Recognition of a Micromonospora transthyretin-like protein by an antibody Fv

The surface covered by the binder consisted of several β-strands bordered by loops and short helical segments, with nonpolar side chains lying among polar and charged ones. It belonged to a transthyretin/hydroxyisourate hydrolase domain-containing protein from Micromonospora. Nothing was assayed: all structures and effects on binding were computed predictions.

Target sequence: MTAPTCTFTRVLTKMEGCRYQMIGVRIIDGASGRPVPGVLVRLDGRDDRGWAPLMSGFTVNDGRLPALEELQVRRGAHQLMFDPSSYFAGLGAVAEYREFTVQIQVREIELDLRMAVYLNAAGFAVYGERG

Starting Fv: VH: QVQLVQSGAEVKKPGASVKVSCKAFGYNFTALPMHWVRQAPGQGLEWVGWIQAGDGLTRYAQKFQGRVTMTRDTSISTAYMELSRLRSDDTAVYYCARLVFHVDYDYISWGQGTMVTVSS VL: DIQMTQSPSSVSASVGDRVTIACQASQYSFPLLNWYQQRPGKAPQLLIYAADELASGVPSRFSGSGSGTDFTLTINSLQPEDFATYYCQQIADPLVTFGGGTKLEIK

Co-folded model of the target and the binder:
């Protein structure tokens, strides 16, 4: 087996047999179920020198990042870095973590890769979504 | 190519308002926030705020809360910054800018600046 | 709020010199620090993004480094066109913060 591995705090469950055209995220407060705007996100692609930054941005009112959805990704290893620290500071909460990284493998699949990211002060969870 | 083209210089009296425009070319205007930054003569760069072009969400620096309004018209890919109750210390060049990178759009980029002069 | 402390505020240097400009964040920041060059009467121009990535068309004598709270811009072998003001800029939700600037002058 030579396939790269994904690294998540929770299992990615719904992505099979599809070609990725883009990556999408939706950030949700795990306690309230409300979308979380203003989370800083960075996407990197893997090259022969390590991680190369492809884009960054802040989630909008519905917890999504439209600029990320505009980026067509190629097959290969990618990582998403999330920094929700200002969100928790605004709630007066102290999170057990600051930024976190989700490594993903983009395969030759024709379906967009979408992820729901749930945030709590004690941790986070990432789930795949069918588009 | 990405380009941000701003409206021309303005001369205003104290107490008036000014509205600066910034027309965007060469990228999907609704996908990225538009930032506004000012620079008083001989001074450094000062962030004023941003607007999410897609849904109109705004964030303003504390110093400008209550005096600044940012809007946009997505049909013409144009962002606006309006500053009210002008004072002489609001005299500055006002820039619109994209301040986050995106590899498909190549650059973080700045408009050419709009000089706003507030004098009695 | 994150404060950005940029040092020195000015530098006198000669063509051919090596100059290092520092920028320090008051607390850990996501690694999205940019460096700009600004000539008098012009808009700022991007030199470095994401702390260490050289923007398109920028000469290789410019380099950025750093992570966490401490970042540097290095100019190797100064050229006459490098005499300008330099700004660091961080992005953190919800604020964008600029350093106070470093004016690079001919000695």
């Amino acid at each position: 087996m030579t396939a790269p591995t994904c690294t998540f705090t929770r299992v990615l469950t719904k992505m099979e047999g599809c070609r990725y055209q883009m990556i999408g995220v939706r950030i949700i407060d795990g306690a309230s179920g409300r979308p979380v705007p203003g989370v800083l996100v960075r996407l990197d692609g893997r090259d022969d020198r390590g991680w190369a930054p492809l884009m960054s941005g802040f989630t909008v009112n519905d917890g999504r990042l439209p600029a990320l959805e505009e980026l067509q990704v190629r097959r290969g290893a990618h990582q998403l870095m999330f920094d929700p620290s200002s969100y928790f500071a605004g709630l007066g909460a102290v999170a057990e973590y600051r930024e976190f990284t989700v490594q993903i493998q983009v395969r030759e699949i024709e379906l967009d890769l979408r992820m729901a990211v749930y945030l709590n002060a004690a941790g986070f969870a990432v789930y795949g979504e069918r588009g | 190519q990405v380009q941000l083209v701003q409206s021309g210089a303005e001369v205003k009296k104290p107490g008036a308002s000014v509205k600066v425009s910034c027309k965007a070319f060469g990228y999907n205007f609704t996908a990225l926030p538009m930032h506004w930054v000012r620079q008083a003569p001989g001074q450094g760069l000062e962030w004023v705020g941003w607007i999410q072009a897609g849904d109109g969400l705004t964030r303003y620096a504390q110093k400008f809360q209550g005096r600044v309004t940012m809007t946009r018209d997505t049909s013409i890919s144009t962002a606006y910054m309006e500053l009210s109750r002008l004072r002489s210390d609001d005299t500055a060049v006002y820039y619109c800018a994209r301040l986050v990178f995106h590899v498909d759009y190549d650059y973080i980029s700045w408009g050419q600046g709009t000089m706003v002069t507030v004098s009695s | 709020d994150i404060q950005m402390t940029q040092s020195p505020s000015s530098v006198s240097a000669s063509v051919g010199d090596r100059v290092t400009i520092a920028c320090q964040a008051s607390q850990y920041s996501f690694p999205l620090l940019n460096w700009y060059q600004q000539r008098p009467g012009k808009a700022p121009q991007l030199l470095i993004y994401a702390a260490d990535e050289l923007a398109s068309g920028v000469p290789s004598r410019f380099s950025g480094s750093g992570s966490g709270t401490d970042f540097t811009l290095t100019i190797n072998s100064l050229q006459p066109e490098d005499f300008a003001t330099y700004y660091c800029q961080q992005i953190a939700d919800p604020l964008v913060t600029f350093g106070g600037g470093t004016k690079l002058e001919i000695k």

Numbering is sequential along each chain. Binder residues carry the prefix VH or VL, and residues without a prefix belong to the target. Each trial was made from, and compared with, the best design so far, called the template.

Trial 1. VH Gln52Met in CDR-H2 was paired with VH Val100Ile in CDR-H3. The glutamine had rested on Val60 and the valine on Ser56. Following these changes, the binder was predicted to hold the target far less tightly. No reliable bound structure emerged, so the loss could not be traced to either position.

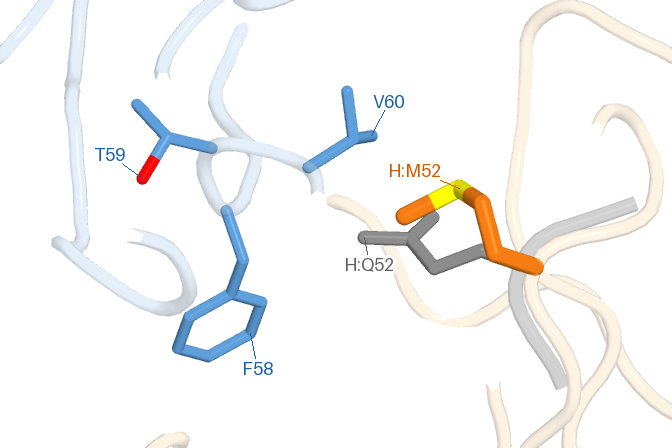
VH Gln52Met overlaid on the template's pose, with the old side chain gray, the new one orange and target residues Phe58, Thr59 and Val60 blue. Dashes in these pictures mark polar contacts in a single prediction; the text counts only contacts that most of the models share.

Trial 2. VH Leu57Phe in CDR-H2 accompanied VL Phe30Tyr in CDR-L1. The leucine had touched Pro37 and Asn61, while the phenylalanine lay against Leu40, Arg42, Met81, Asp83 and Glu99. With both applied, predicted binding was reduced, and the template was kept. The variant's placement was uncertain. Burying a new hydroxyl may have been costly, as may fitting a ring where the leucine had been.

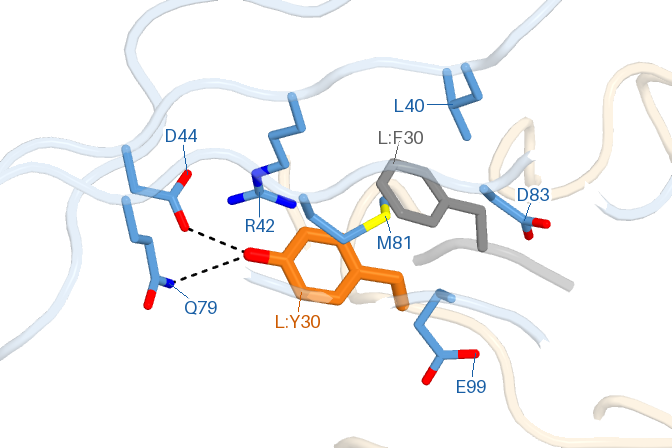
VL Phe30Tyr among Leu40, Arg42, Met81, Asp83 and Glu99.

Trial 3. VH His102Ile and VH Val103Glu in CDR-H3 were combined with VL Asp93Asn in CDR-L3. The histidine had contacted Met55, Ala67 and Leu71 and hydrogen-bonded to the Ala67 backbone. The valine had lain against Leu54, their backbones hydrogen-bonded, and the aspartate had only grazed Ser86. Modelled binding went down sharply, and no dependable complex was obtained. Losing the histidine's hydrogen bond and placing a charge beside Leu54 were both plausible causes.

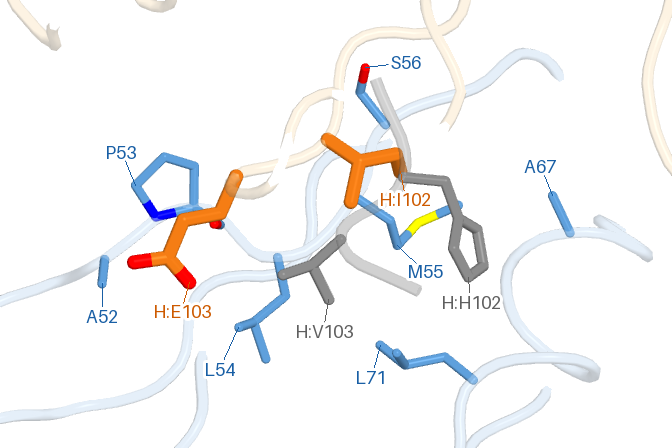
VH Val103Glu and VH His102Ile overlaid on the template's pose near Leu54, Met55, Ala67 and Leu71.

Trial 4. The changes were VH Ala31Val in CDR-H1, with VH His102Phe and VH Asp104Ala in CDR-H3. The alanine had touched Ala67, the histidine Met55, Ala67 and Leu71, and the aspartate had brushed Glu70, Leu71 and Gln72. For this variant, computed affinity declined, and the new contacts could not be assigned. Phenylalanine preserves a ring but cannot make the histidine's hydrogen bond, which may have contributed.

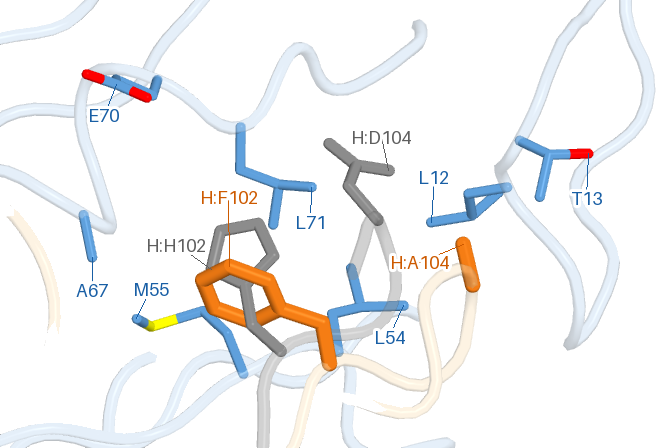
VH His102Phe and VH Asp104Ala with Met55, Ala67, Glu70 and Leu71.

Trial 5. VH Asp55Lys in CDR-H2 was joined by VL Ile91Tyr in CDR-L3. The aspartate had sat against Asn61, hydrogen-bonded to its backbone, and the isoleucine had met Phe58. Binding under these changes was predicted to be severely impaired, with no well-defined pose. Lysine's side chain cannot replace a carboxylate as a hydrogen-bond acceptor, and tyrosine might have crowded Phe58.

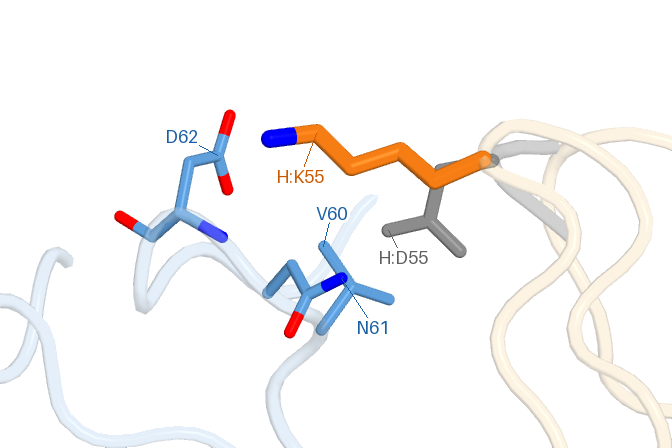
VH Asp55Lys overlaid on the template's pose beside Val60, Asn61 and Asp62.

Trial 6. VH Asp55Asn, VH His102Ser and VL Phe30Tyr were made together. The old residues had engaged Asn61, the patch around Ala67 and the patch around Met81, respectively. Following these changes, the binder was expected to bind much less tightly. The complex could not be modelled with assurance, although serine was probably too short to span the histidine's contacts.

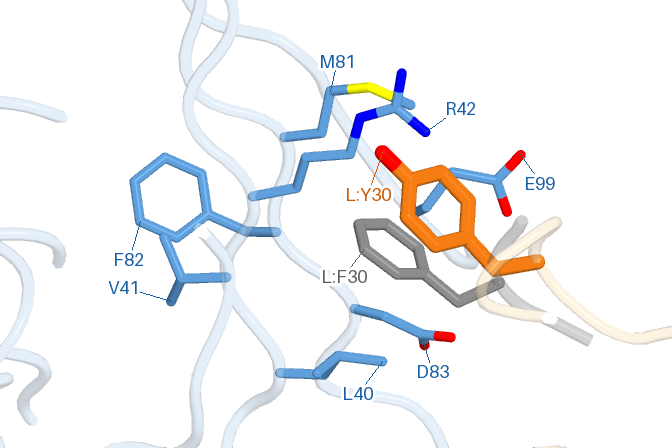
VL Phe30Tyr overlaid on the template's pose near Leu40, Arg42, Met81 and Asp83.

Trial 7. VH Leu32Phe was made alone, at a CDR-H1 position that had leaned on Ala67. With it applied, predicted binding was greatly reduced, and the starting design remained the template. No trustworthy pose showed why, but a rigid, larger ring may not have fitted the space that leucine occupied.

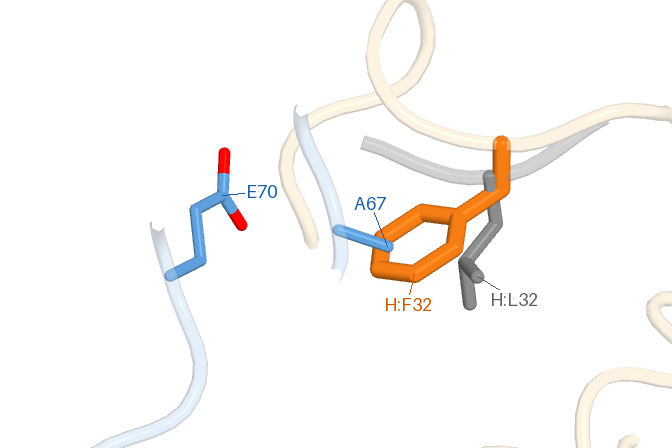
VH Leu32Phe beside Ala67 and Glu70.

Trial 8. VH Gly54Tyr altered a CDR-H2 residue that had made no persistent contact with the target. Computed binding went up markedly, and the variant became the template. The tyrosine lay against Val60 and Pro66. Aromatic rings pair well with proline and aliphatic side chains, so the gain probably came from covering nonpolar surface that glycine could not reach.

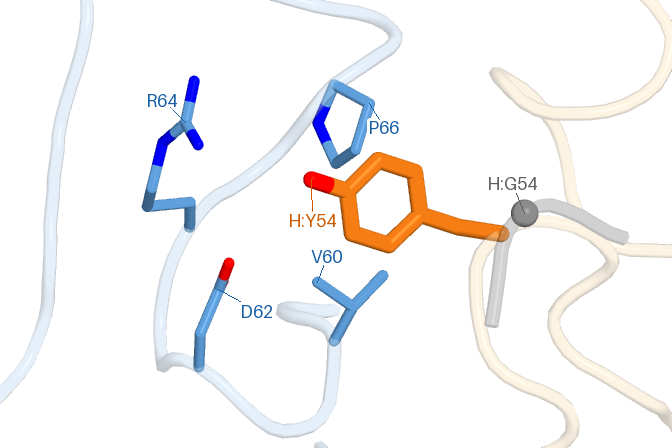
VH Gly54Tyr with Val60, Asp62, Arg64 and Pro66.

Trial 9. VH Asn28Leu in CDR-H1 was paired with VH Gln52Phe. The asparagine had touched and hydrogen-bonded to Glu70. In this template the glutamine bonded to the Phe58 backbone as well as resting on Val60. For this variant, predicted affinity declined steeply, and its binding geometry was unresolved. Each change removed a hydrogen-bonding amide, and either could have left a polar target group without a partner.

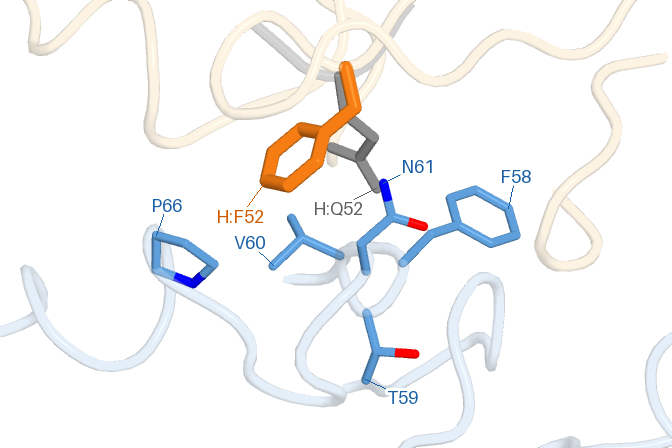
VH Gln52Phe overlaid on the template's pose near Phe58, Val60 and Pro66.

Trial 10. VH Tyr54Ala accompanied VL Tyr28Ile in CDR-L1. The VH tyrosine had covered Val60 and Pro66, and the VL tyrosine had contacted and hydrogen-bonded to Glu99. Modelled binding under this pair was impaired, so both tyrosines stayed. The alanine only grazed Val60 and the new isoleucine only grazed Arg98, although VL Ile91 gained contact with Leu40. The result was consistent with the value of a ring at VH position 54, but the lost Glu99 bond may also have mattered.

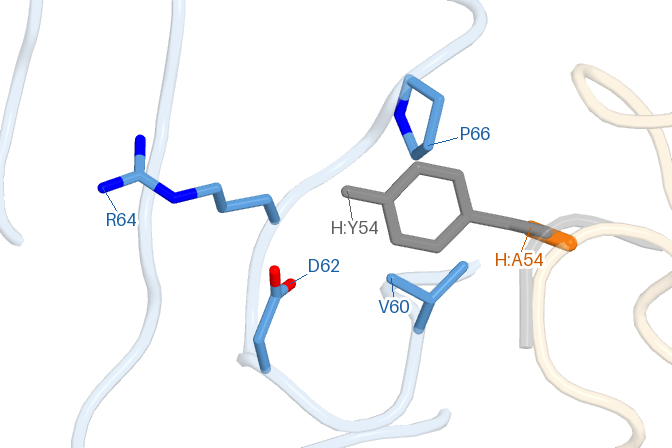
VH Tyr54Ala with Val60, Asp62, Arg64 and Pro66.

Trial 11. VH Val100Tyr was combined with VL Ala55Glu in CDR-L2. In this template the valine skimmed Ser56, Gly57 and Phe58, and the alanine had no lasting target contact. Following these changes, the binder was predicted to bind more tightly, and both were carried forward. The tyrosine settled against Leu40, Ser56, Gly57 and Phe58, while the glutamate remained unengaged. VH Pro33 and VH Gln52 gained contact with Phe58, and VH Tyr54 hydrogen-bonded to Asp62. Meanwhile VL Leu32 left Leu40, and VL Ile91 and VL Asp93 left Phe58. Fuller coverage of the strands, where Gly57 leaves room, was the likelier explanation, although neither change was tested alone.

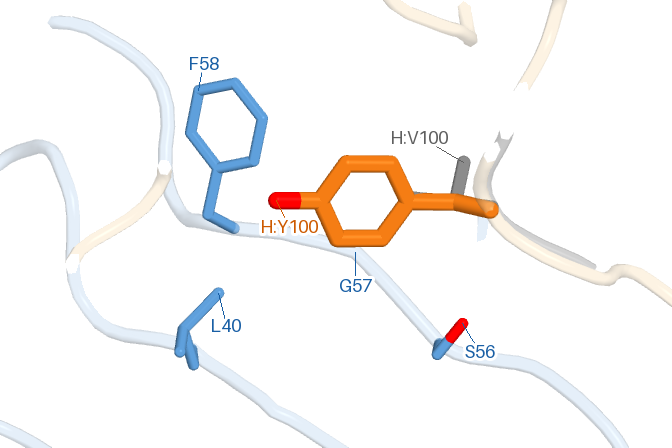
VH Val100Tyr with Leu40, Ser56, Gly57 and Phe58.

Trial 12. VL Phe30Asn was the sole change. The ring had nestled among Leu40, Val41, Arg42, Met81, Phe82, Asp83 and Glu99. With it replaced, predicted binding was reduced, and the phenylalanine was retained. Asparagine made only glancing contact with Leu40 and Asp83. Further away, VH Ala31 lost Pro66, and VH Pro33 and VH Gln52 lost Phe58. A small amide apparently could not cover this broad, partly nonpolar patch.

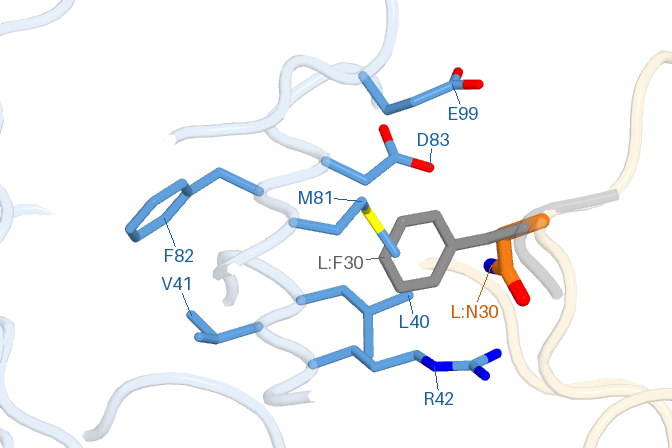
VL Phe30Asn among Leu40, Arg42, Met81, Asp83 and Glu99.

Trial 13. VH Tyr100Leu was made with VL Pro31Asn in CDR-L1 and VL Tyr49Trp in the framework. The VH tyrosine had covered Leu40 and Ser56 through Phe58. The proline had touched Met81 and bonded through its backbone to Arg42, and the VL tyrosine had scarcely reached Pro53. Computed binding went up, and this variant became the template. Leucine kept contact with Phe58, asparagine hydrogen-bonded to Arg42, and tryptophan lay against Pro53. VH Asp104 gained a bond to the Gln72 backbone, VH Tyr105 met Glu70, and VL Leu32 regained Leu40, whereas VH Pro33, VH Trp50 and VH Gln52 lost their packing against Phe58. The larger ring on Pro53 and the polar contacts may have outweighed those losses, but no single change could be credited.

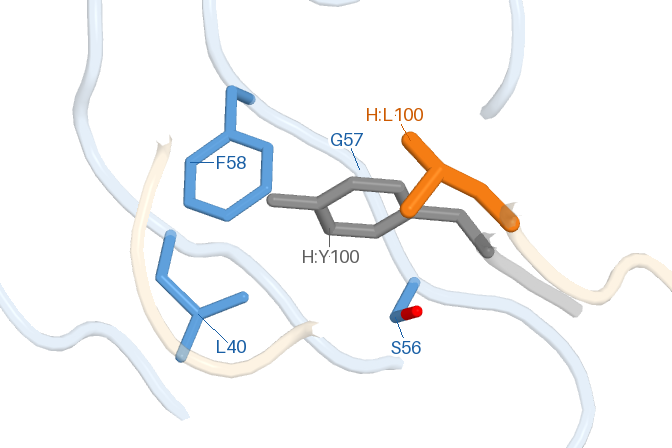
VH Tyr100Leu with Leu40, Ser56, Gly57 and Phe58.

Trial 14. VH Gln52Phe and VH Leu57Thr were combined with VL Pro94Trp in CDR-L3. The glutamine had engaged Val60 and the Phe58 backbone, the leucine Asn61, and the proline Phe58 and Ser86. For this variant, predicted affinity declined greatly, and the changes were dropped. No credible pose was available, but crowding by large rings near Phe58 and loss of the glutamine's hydrogen bond were possible causes.

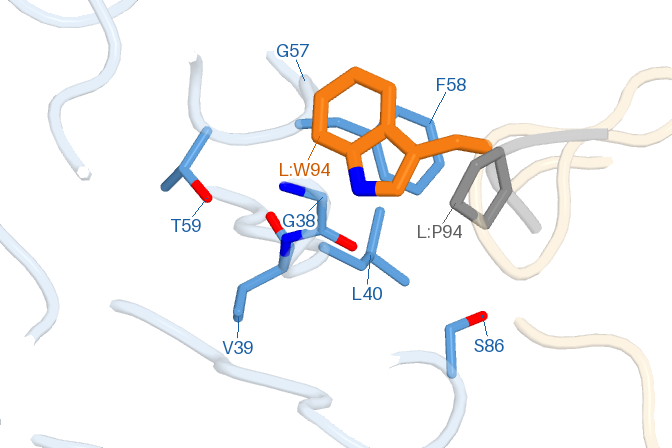
VL Pro94Trp overlaid on the template's pose near Gly38, Leu40, Phe58 and Ser86.

The best design overall came from trial 13 and was predicted to bind far better than the start, through a confidently modelled interface. It differed from the start by VH Gly54Tyr, VH Val100Leu, VL Pro31Asn, VL Tyr49Trp and VL Ala55Glu.

Final Fv: VH: QVQLVQSGAEVKKPGASVKVSCKAFGYNFTALPMHWVRQAPGQGLEWVGWIQAYDGLTRYAQKFQGRVTMTRDTSISTAYMELSRLRSDDTAVYYCARLLFHVDYDYISWGQGTMVTVSS VL: DIQMTQSPSSVSASVGDRVTIACQASQYSFNLLNWYQQRPGKAPQLLIWAADELESGVPSRFSGSGSGTDFTLTINSLQPEDFATYYCQQIADPLVTFGGGTKLEIK

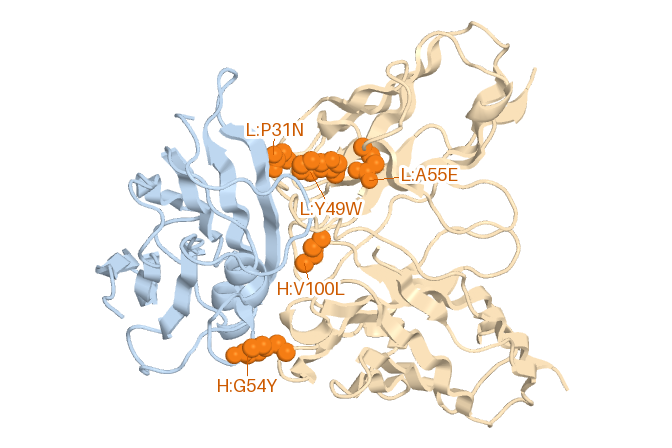
The whole final complex, with the target pale blue, the binder pale orange and the side chains that differ from the start as orange spheres.

The predictions favored a binder that laid rings over the target's nonpolar patches while satisfying its exposed backbone. Single changes supported VH Tyr54 over Val60 and Pro66, and VL Phe30 over Leu40 and Met81. Combined changes suggested tryptophan at VL position 49 against Pro53, asparagine at VL position 31 facing Arg42, and leucine or tyrosine at VH position 100 against Phe58. At the centre, VH Phe101 and VH Val103 paired backbone to backbone with Ser56 and Leu54. Around them, the favored designs kept hydrogen-bonding side chains at VH Asn28, VH Gln52, VH Asp55 and VH His102.

Every variant that replaced one of those polar residues fared worse in the predictions, though always alongside other changes. The same caution applied to large aromatics at VL positions 91 and 94 and to tyrosine at VL position 30. The clearest things to avoid were phenylalanine in place of VH Leu32 and a small polar residue in place of VL Phe30.